The surface that this binder covered lay at the edge of a small protein, where a loop near the start of the chain ran into a β-strand and met parts of two neighboring segments. It offered a mixed landscape: a greasy stretch with prolines and a tryptophan, flanked by charged side chains of both signs. The target was Cupin from Chloroflexota, a member of a family known for its compact β-barrel fold. The binder was a nanobody, a single antibody domain that reaches its target mainly through three loops, CDR1, CDR2 and CDR3. All the structures and all the effects on binding described here were computed by a prediction model; none was measured in a laboratory.

Target sequence: MKPDQQYGPVGSRILFENDLVRVWEISLEPGDHLPLHSHALPYLVVTIEATHVRVVEHDGQTYDPTDAPGDVTFREAGQIHELQNISPSRYVNRLIEIKQPHKREE

Starting nanobody sequence: QVQLVESGGGLVQAGGSLRLSCAASGRSISDFTIGWFRQAPGKEREFVAAIFWLVDYTYYADSVKGRFTISRDNAKNTVYLQMNSLKPEDTAVYYCAAQSPYDFYIRAKEFDYWGQGTQVTVSS

Computed backbone of the complex, before any changes:
Amino acid sequence: MKPDQQYGPVGSRILFENDLVRVWEISLEPGDHLPLHSHALPYLVVTIEATHVRVVEHDGQTYDPTDAPGDVTFREAGQIHELQNISPSRYVNRLIEIKQPHKREE
Amino acid sequence: QVQLVESGGGLVQAGGSLRLSCAASGRSISDFTIGWFRQAPGKEREFVAAIFWLVDYTYYADSVKGRFTISRDNAKNTVYLQMNSLKPEDTAVYYCAAQSPYDFYIRAKEFDYWGQGTQVTVSS
């Protein structure tokens, strides 16, 4: 419904989905990016292969996560950002979106 | 196991329009995520557009946003690329390609099936 603002998928591949969760793989070769995307659901990120990546927020601010393989982080919904692999090594994670049984809107 | 055949290419003046078709046979287009790529002489194949139907989303390369529209017609087992406001820089062989419906890659190497290509030439 926003043709002048394009958001891509929140991951590279859907690995699993049911009524409770949707599990994505994010896989970025050196120099690749996951284009601007919007997180409509809260989610966990499990780092599988860590490297120097950069998050570019929609407002232009950046930060470089320091997650190591096996680290798990939780995020609330609402972020709009791009993820960039700025290293010569591959980045891989698992992103687990949490579907709430009781949604605010109907 | 799926065959993809592009059609609709040709010569057009800058500012003109063309509609490309990607007809699939052997399998339904519902079994795949379908994208369009293009390749100019001496360049690598580059992403143009994809229809990620499983998540109701289309995605476009920055260079074609607002000018190109990808769509699909399940009854005809065909994906279309409507190309408007064409520029000489759009001159290339255009390919349609397919990957798993659960994949959302925009890199050519992740697509398993490819058509033969159709030439689009935009004159100034």

Residues are numbered sequentially along each chain as shown, not by an antibody scheme. In the starting model, CDR2 of the binder covered the target's N-terminal loop. Its Y57 lay against target residues Q6, Y7, G8 and P9, its Y59 touched Q6 and P35, and its F52 met P9. CDR3 ran beside the target strand. There, binder F104 sat among P9, S12, I14 and W24 while its backbone hydrogen-bonded with the backbone of S12, and binder Y102 made a similar backbone pairing with I14. Charge pairs framed this core: binder D103 with target R13, binder R107 with target D32, and binder K109 with target E29. Binder Y105 rested on S12. Each variant below was compared with the baseline, the best design so far; a variant that ranked better became the new baseline, and otherwise the old one was kept.

The first variant combined Y57F in CDR2 with D103P in CDR3. It was predicted to bind worse. In the baseline, Y57 covered the Q6–P9 loop and D103 formed a salt bridge with R13; in the variant, neither new residue could be placed with confidence. Proline carries no charge, so the loss of a partner for R13 may have contributed, although the pair of mutations was not separated.

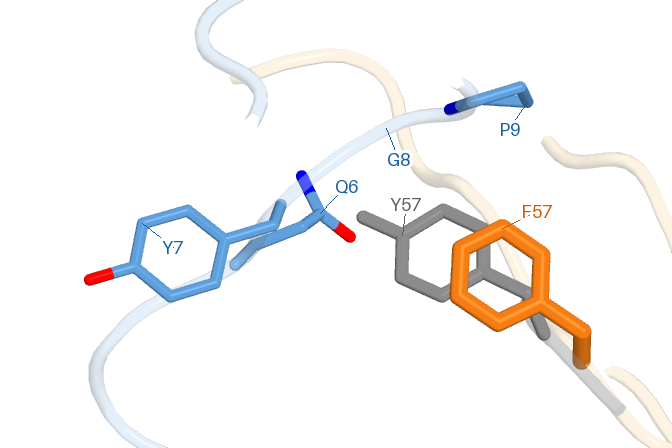
Close-up of Y57F, with the variant laid onto the earlier design's pose; the old side chain is gray, the new one orange, and target residues Q6, Y7, G8 and P9 are blue. Here and below, any dashes link polar atoms that lie close in one sampled model; the discussion ignores those that don't recur across predictions.

Two neighbors in CDR3 changed next, Y102F and F104L, and the predicted effect was negative. Y102 had paired through its backbone with target I14, and F104 had filled the space among P9, S12, I14 and W24. The model gave no dependable position for either replacement. Leucine is greasy but lacks an aromatic ring, which may have made it a poorer partner for this part of the target.

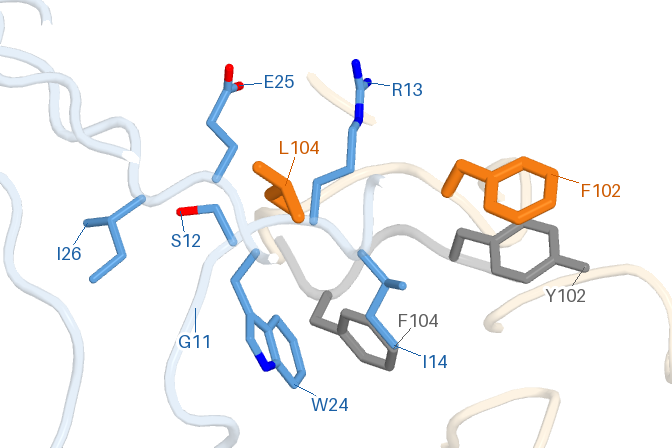
Close-up of Y102F and F104L, with the variant laid onto the earlier design's pose, near target residues S12, R13, I14 and W24.

The next variant carried F104V and R107I, both in CDR3. It ranked worse than the baseline. F104 was again the residue between P9 and W24, while R107 lay against E29 and D32 and formed a salt bridge with D32. Neither contact set could be confirmed in the new model. Valine is much smaller than phenylalanine and isoleucine is uncharged, so the variant probably gave up both bulk and charge; how much each mattered could not be told.

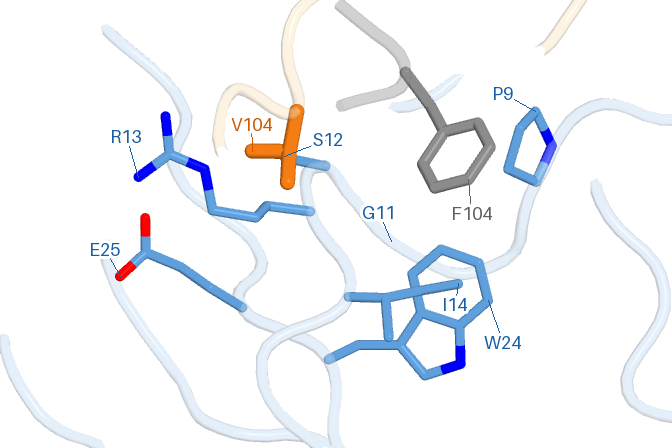
Close-up of F104V, with the variant laid onto the earlier design's pose, near target residues P9, S12, I14 and W24.

V55M in CDR2 was then paired with D103E in CDR3, and this variant was predicted to bind worse. V55 had made only marginal contact with target I14, whereas D103 held R13 through a salt bridge. Glutamate kept the negative charge but was one carbon longer, and the model no longer placed it reliably. Charge alone may therefore not have been enough at 103, though the methionine at 55 could also have played a part.

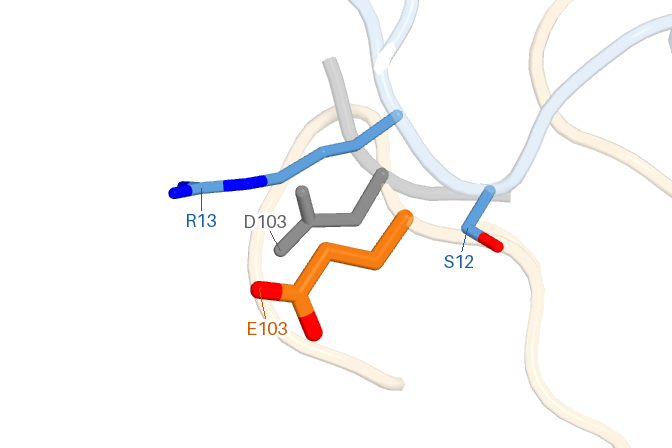
Close-up of D103E, showing target residues S12 and R13.

Y102V and F104Y came together in the following variant, for which the predicted effect was negative. The baseline residues supplied the two backbone pairings with I14 and S12, and F104 also supplied the central aromatic contact. Tyrosine preserved the ring at 104 but added a polar hydroxyl, possibly unwelcome beside I14 and W24. Since neither residue had a trustworthy position in the new model, that remained a tentative reading.

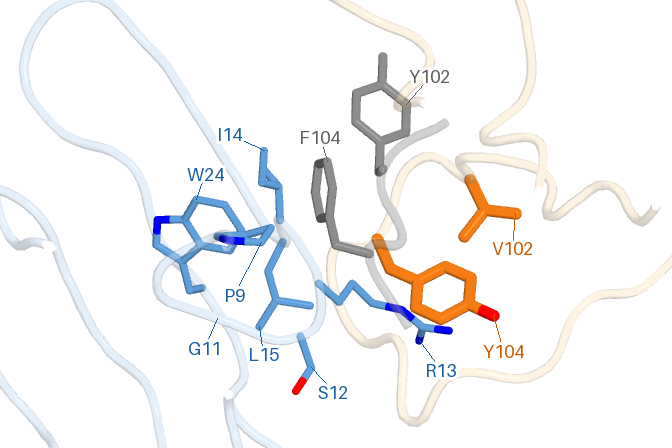
Close-up of Y102V and F104Y, with the variant laid onto the earlier design's pose, near target residues P9, S12, I14 and W24.

In another variant, Y59S in CDR2 accompanied R107G in CDR3. It ranked worse. Y59 had leaned on Q6 and P35, and R107 had paired with D32 while also touching E29. Serine is far smaller than tyrosine, and glycine has no side chain with which to meet an acidic residue. Both losses were plausible causes, but the model offered no clear picture of the altered contacts.

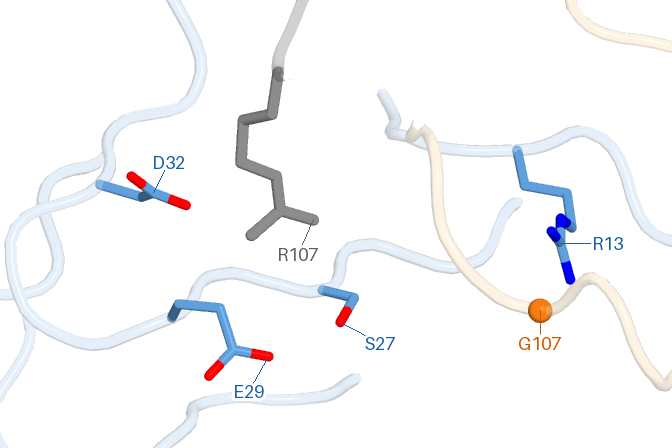
Close-up of R107G, with the variant laid onto the earlier design's pose, near target residues R13, S27, E29 and D32.

Y57F returned, this time with Y105N in CDR3, and the variant was predicted to bind worse than the baseline. Y57 covered the N-terminal loop from Q6 to P9, while Y105 rested on S12. Asparagine is smaller and has no aromatic face, so it may have covered S12 less well. The new contacts were too uncertain to check that idea or to clear Y57F of blame.

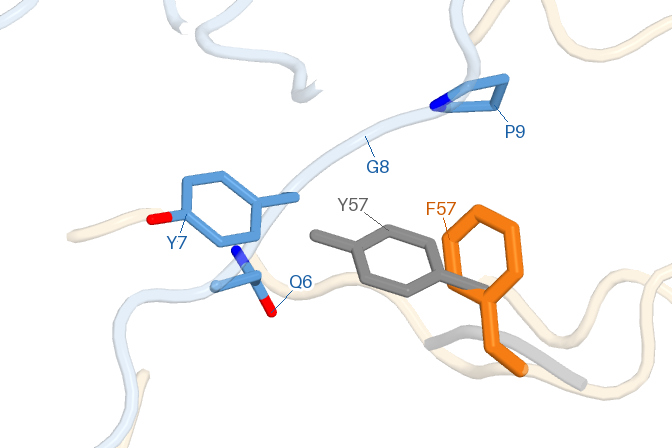
Close-up of Y57F, showing target residues Q6, Y7, G8 and P9.

The next pair was Y59I in CDR2 and D103G in CDR3. Its predicted effect was negative. Y59 had touched Q6 and P35, and D103 had been the salt-bridge partner of R13. Glycine removed that charge entirely, a likely cost beside an arginine. Isoleucine remained greasy but had no ring to offer P35, and no confident placement emerged for either residue.

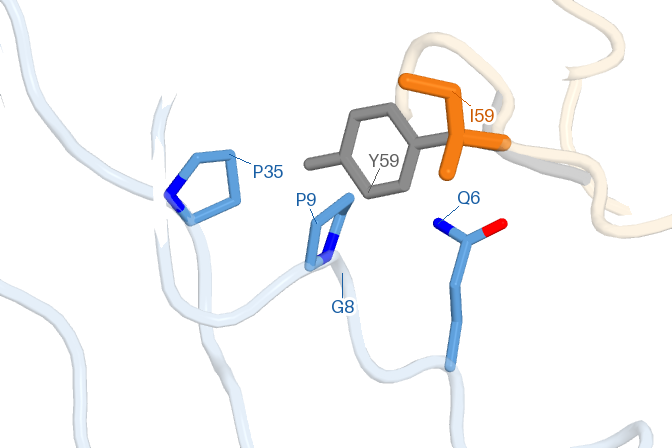
Close-up of Y59I, with the variant laid onto the earlier design's pose, near target residues Q6, G8, P9 and P35.

V55P and Y57S, both in CDR2, made up the following variant, which ranked worse. V55 had contributed little beyond a faint contact with I14, but Y57 had spread over Q6, Y7, G8 and P9. Serine was probably too small to cover that stretch. Proline can also restrict a loop's backbone, so the two mutations could not be judged apart, and the model did not resolve their contacts.

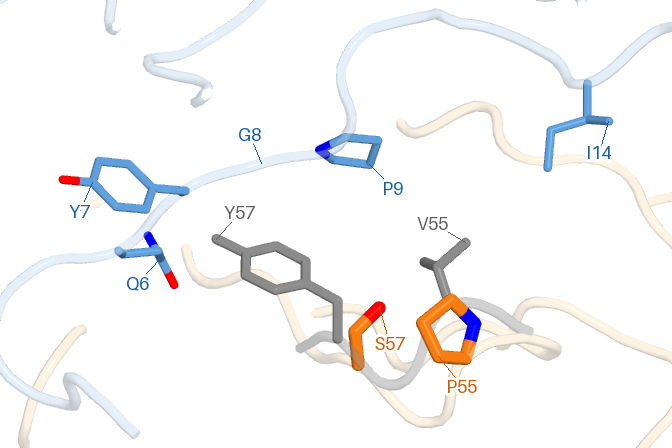
Close-up of V55P and Y57S, with the variant laid onto the earlier design's pose, near target residues Q6, Y7, G8, P9 and I14.

CDR2 changed at two positions again with Y57F and Y59M. This variant ranked about the same as the baseline, which was therefore kept. Here the new contacts could be read: F57 lay on Q6, Y7, G8 and P35 but no longer on P9, and M59 touched P35 but not Q6. The neighboring binder residue T58 gained hydrogen bonds to Q6, one of them through its backbone. These gains may have offset the losses, and the phenylalanine showed that 57 could still cover much of the loop without its hydroxyl.

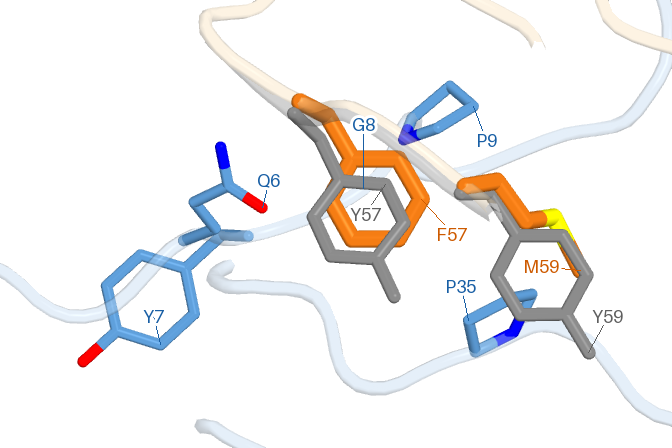
Close-up of Y57F and Y59M, with the old binder laid onto the new pose, near target residues Q6, Y7, G8, P9 and P35.

Y59F in CDR2 was then joined to F104I in CDR3, and the variant was predicted to bind worse. Y59 had met Q6 and P35; F104 had met P9, S12, I14 and W24. Isoleucine kept the greasy character of 104 without the aromatic ring, which may have weakened the central contact. Y59F was a gentler change, but its own effect stayed hidden, as neither position was modelled with confidence.

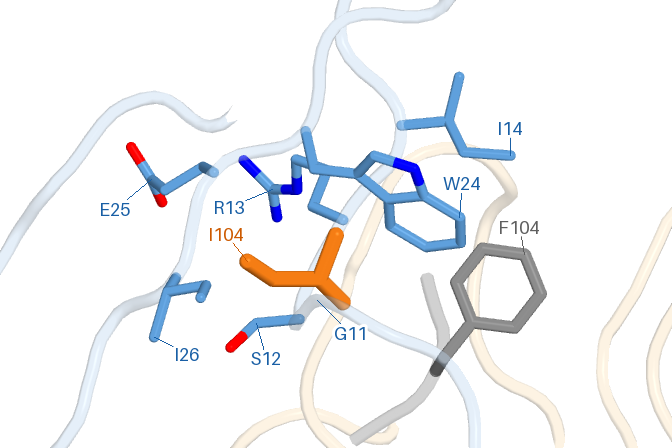
Close-up of F104I, with the variant laid onto the earlier design's pose, near target residues S12, R13, I14 and W24.

A variant with Y57K in CDR2 and I106Y in CDR3 followed, and it ranked worse. Y57 had provided broad aromatic cover for Q6 through P9, while I106 had made only slight contact with P35. Lysine replaced a ring with a flexible, charged chain, a doubtful match for a loop containing Y7 and P9. The larger tyrosine at 106 might also have disturbed the fit, and the uncertain model could not decide between them.

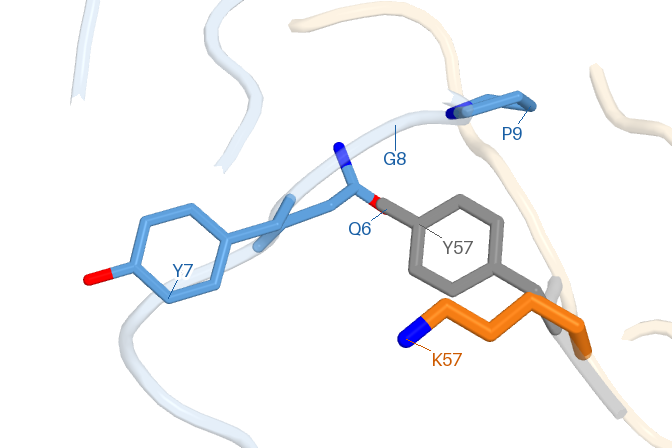
Close-up of Y57K, with the variant laid onto the earlier design's pose, near target residues Q6, Y7, G8 and P9.

F52I in CDR2 and Y102R in CDR3 were tested together, with a negative predicted effect. F52 had lain against P9, and Y102 had paired with I14 through the backbone. Isoleucine gave up the aromatic ring, and arginine brought a positive charge close to a greasy residue. Either could have hurt, but the contacts of both were left unsettled.

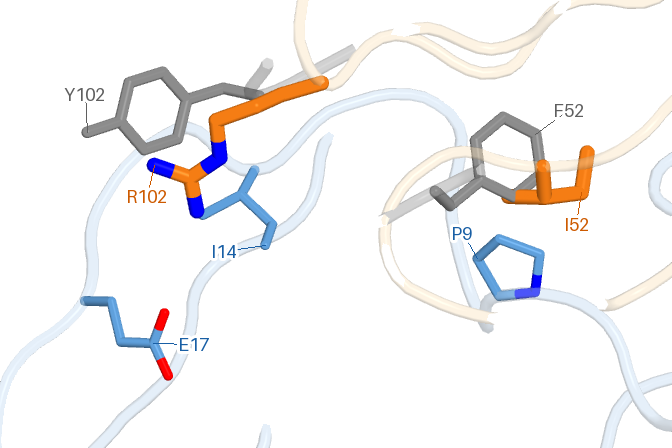
Close-up of F52I and Y102R, showing target residues P9, I14 and E17.

The same CDR2 position changed differently in the next variant, F52W with R107K in CDR3. It was predicted to bind worse. Tryptophan retained an aromatic surface for P9 but was larger, and lysine retained the positive charge that R107 had directed at D32. Because both changes kept the broad chemistry, size or shape may have been the problem. Without a reliable pose, the contacts did not show which mutation was responsible.

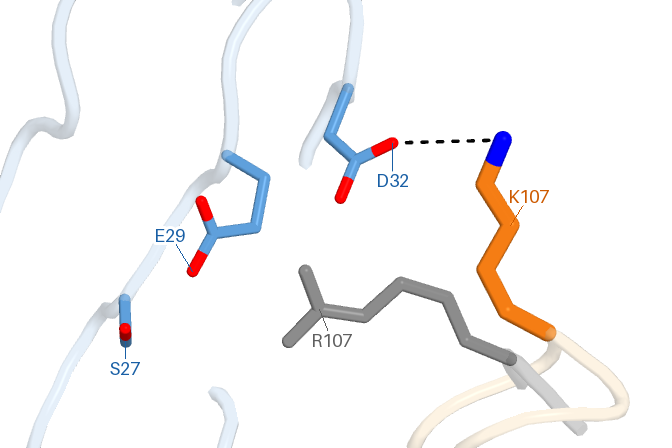
Close-up of R107K, showing target residues S27, E29 and D32.

Q99M and Y105F, both in CDR3, formed the following variant. It ranked better and became the new baseline. Q99 had no steady contact with the target, and neither did M99. At 105, the tyrosine had touched only S12, whereas the phenylalanine touched S12 and R13. That wider contact may have helped, but M99 could have contributed indirectly, so the credit belonged to the pair.

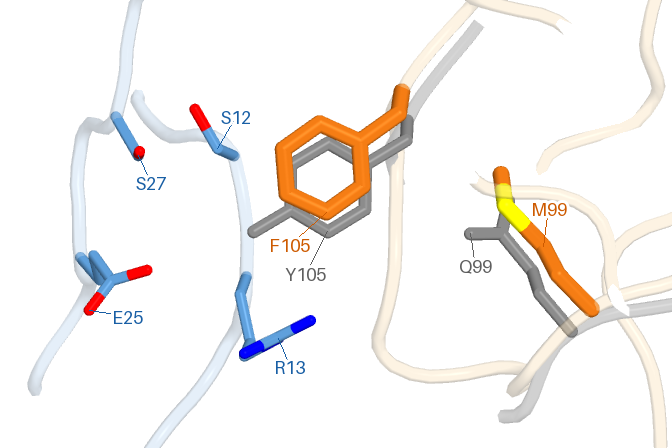
Close-up of Q99M and Y105F, showing target residues S12, R13, E25 and S27.

On this new baseline, D56Y in CDR2 was combined with F104L in CDR3. The variant ranked far worse. D56 had made no steady contact, while F104 still occupied the center of the interface, now touching R13 as well as P9, S12, I14 and W24. Leucine again lacked the ring, which may have been costly, but the bulky new tyrosine at 56 could not be excluded. The model placed neither with confidence.

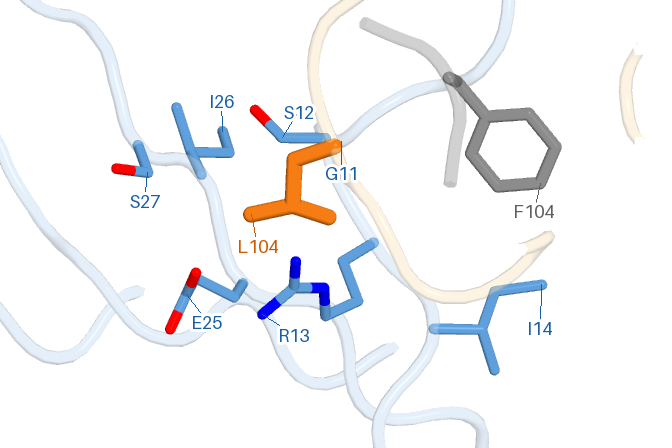
Close-up of F104L, with the variant laid onto the earlier design's pose, near target residues S12, R13, I14 and S27.

T33N in CDR1 and Y59W in CDR2 came next, and this variant was predicted to bind better, so both mutations were carried forward. Position 33 had no steady target contact before or after. Y59 had hydrogen-bonded to H33 of the target and touched P35; W59 lost that hydrogen bond but kept P35. Nearby, Y57 also reached P35, and T58 gained hydrogen bonds to Q6. The large aromatic tryptophan may have suited the proline, although T33N was never tested separately.

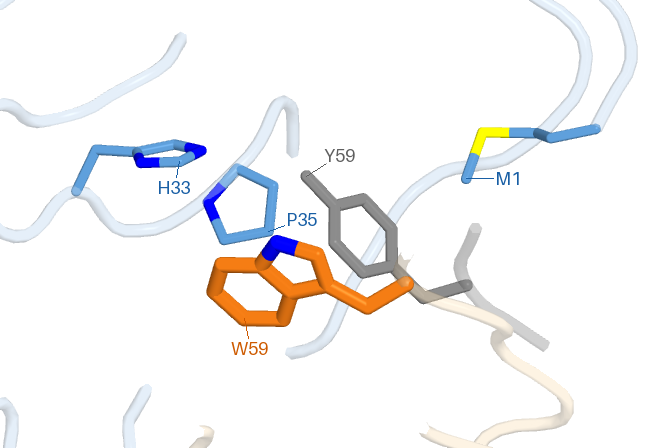
Close-up of Y59W, showing target residues M1, H33 and P35.

Y57F then appeared again, now with F111Y near the end of CDR3. The variant ranked better and was adopted as the baseline. F57 kept every contact that Y57 had made, with Q6, Y7, G8, P9 and P35, which suggested that the hydroxyl was not needed there. Position 111 had no steady target contact in either model. The listed contacts therefore did not explain the improvement, and it could not be assigned to one mutation.

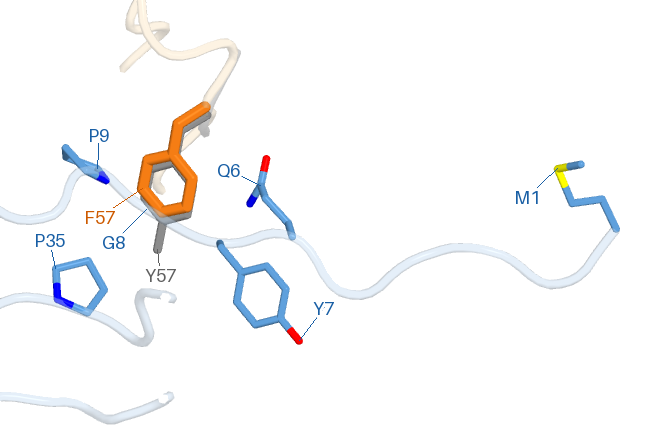
Close-up of Y57F, showing target residues M1, Q6, Y7, G8, P9 and P35.

F57L in CDR2 was paired with F104S in CDR3, and the variant ranked far worse than the baseline. The two phenylalanines had covered the N-terminal loop and the S12–W24 region respectively. Leucine removed one ring, while serine replaced the other with a small polar group. Losing so much aromatic surface was a plausible cause, though the new contacts were not resolved and the two losses were not separated.

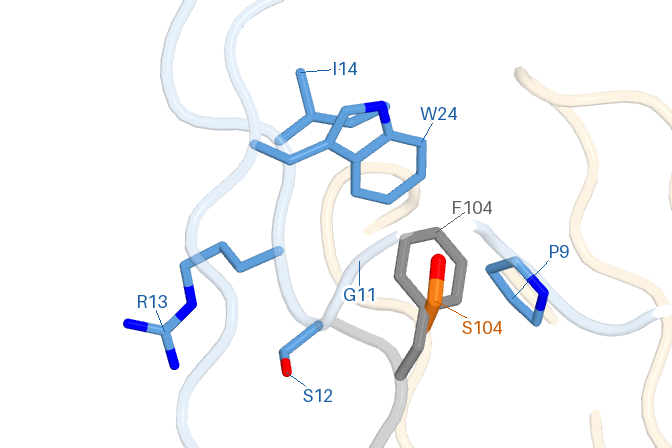
Close-up of F104S, showing target residues P9, S12, R13, I14 and W24.

The best design overall was therefore the one carrying T33N, Y57F, Y59W, Q99M, Y105F and F111Y. It ranked far better than the starting design, and its modelled interface was held with moderate confidence.

Final nanobody sequence: QVQLVESGGGLVQAGGSLRLSCAASGRSISDFNIGWFRQAPGKEREFVAAIFWLVDFTWYADSVKGRFTISRDNAKNTVYLQMNSLKPEDTAVYYCAAMSPYDFFIRAKEYDYWGQGTQVTVSS

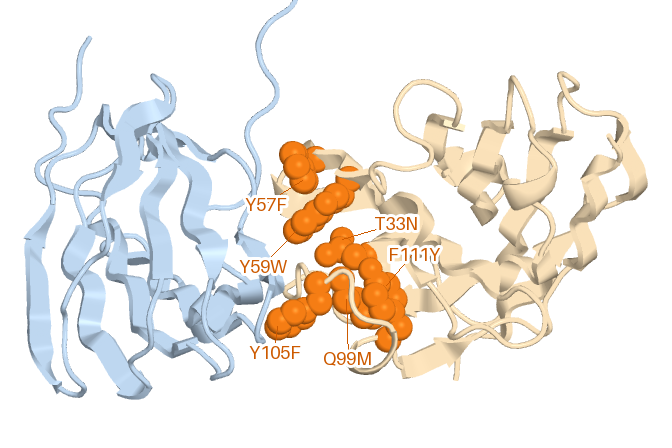
The whole final complex, with the target in pale blue, the binder in pale orange, and the side chains that differ from the start shown as orange spheres.

Taken together, the predictions favored a binder that laid aromatic side chains over this target's greasy patches and kept its charges matched at the edges. Binder position 104 was the clearest case. Phenylalanine there met P9, S12, I14 and W24, and every variant that replaced it, whether with a smaller greasy residue, serine or tyrosine, ranked worse. Each of those variants held a second mutation, so the evidence was consistent rather than conclusive.

At 57, the predictions favored a flat aromatic residue over the Q6–P9 loop. Phenylalanine did well in the later baseline, but its earlier results depended on its partners, and serine, lysine and leucine appeared only in variants that fared worse. At 59, tryptophan beside P35 was part of an improvement and methionine part of a neutral result, while serine, isoleucine and phenylalanine came in losing pairs. At 105, phenylalanine was favored over S12 and R13, and asparagine was not. F52 was best left alone on present evidence, since both isoleucine and tryptophan accompanied losses.

The charged positions called for more than the right sign. Aspartate at 103 suited R13, and arginine at 107 suited D32 and E29; even glutamate and lysine, which kept the charge, belonged to variants that ranked worse. K109 with E29, and E110 with R13, completed the pairing in the final model, but neither was varied. Y102 was also worth keeping beside I14, though its main contact ran through the backbone and the reason for its sensitivity was unclear.

The predictions thus advised against shrinking 104, stripping charge from 103 or 107, or placing a small or charged residue at 57. The changes at 33, 99 and 111 touched nothing steadily and rose only alongside others, so their value remained open until each could be tested alone.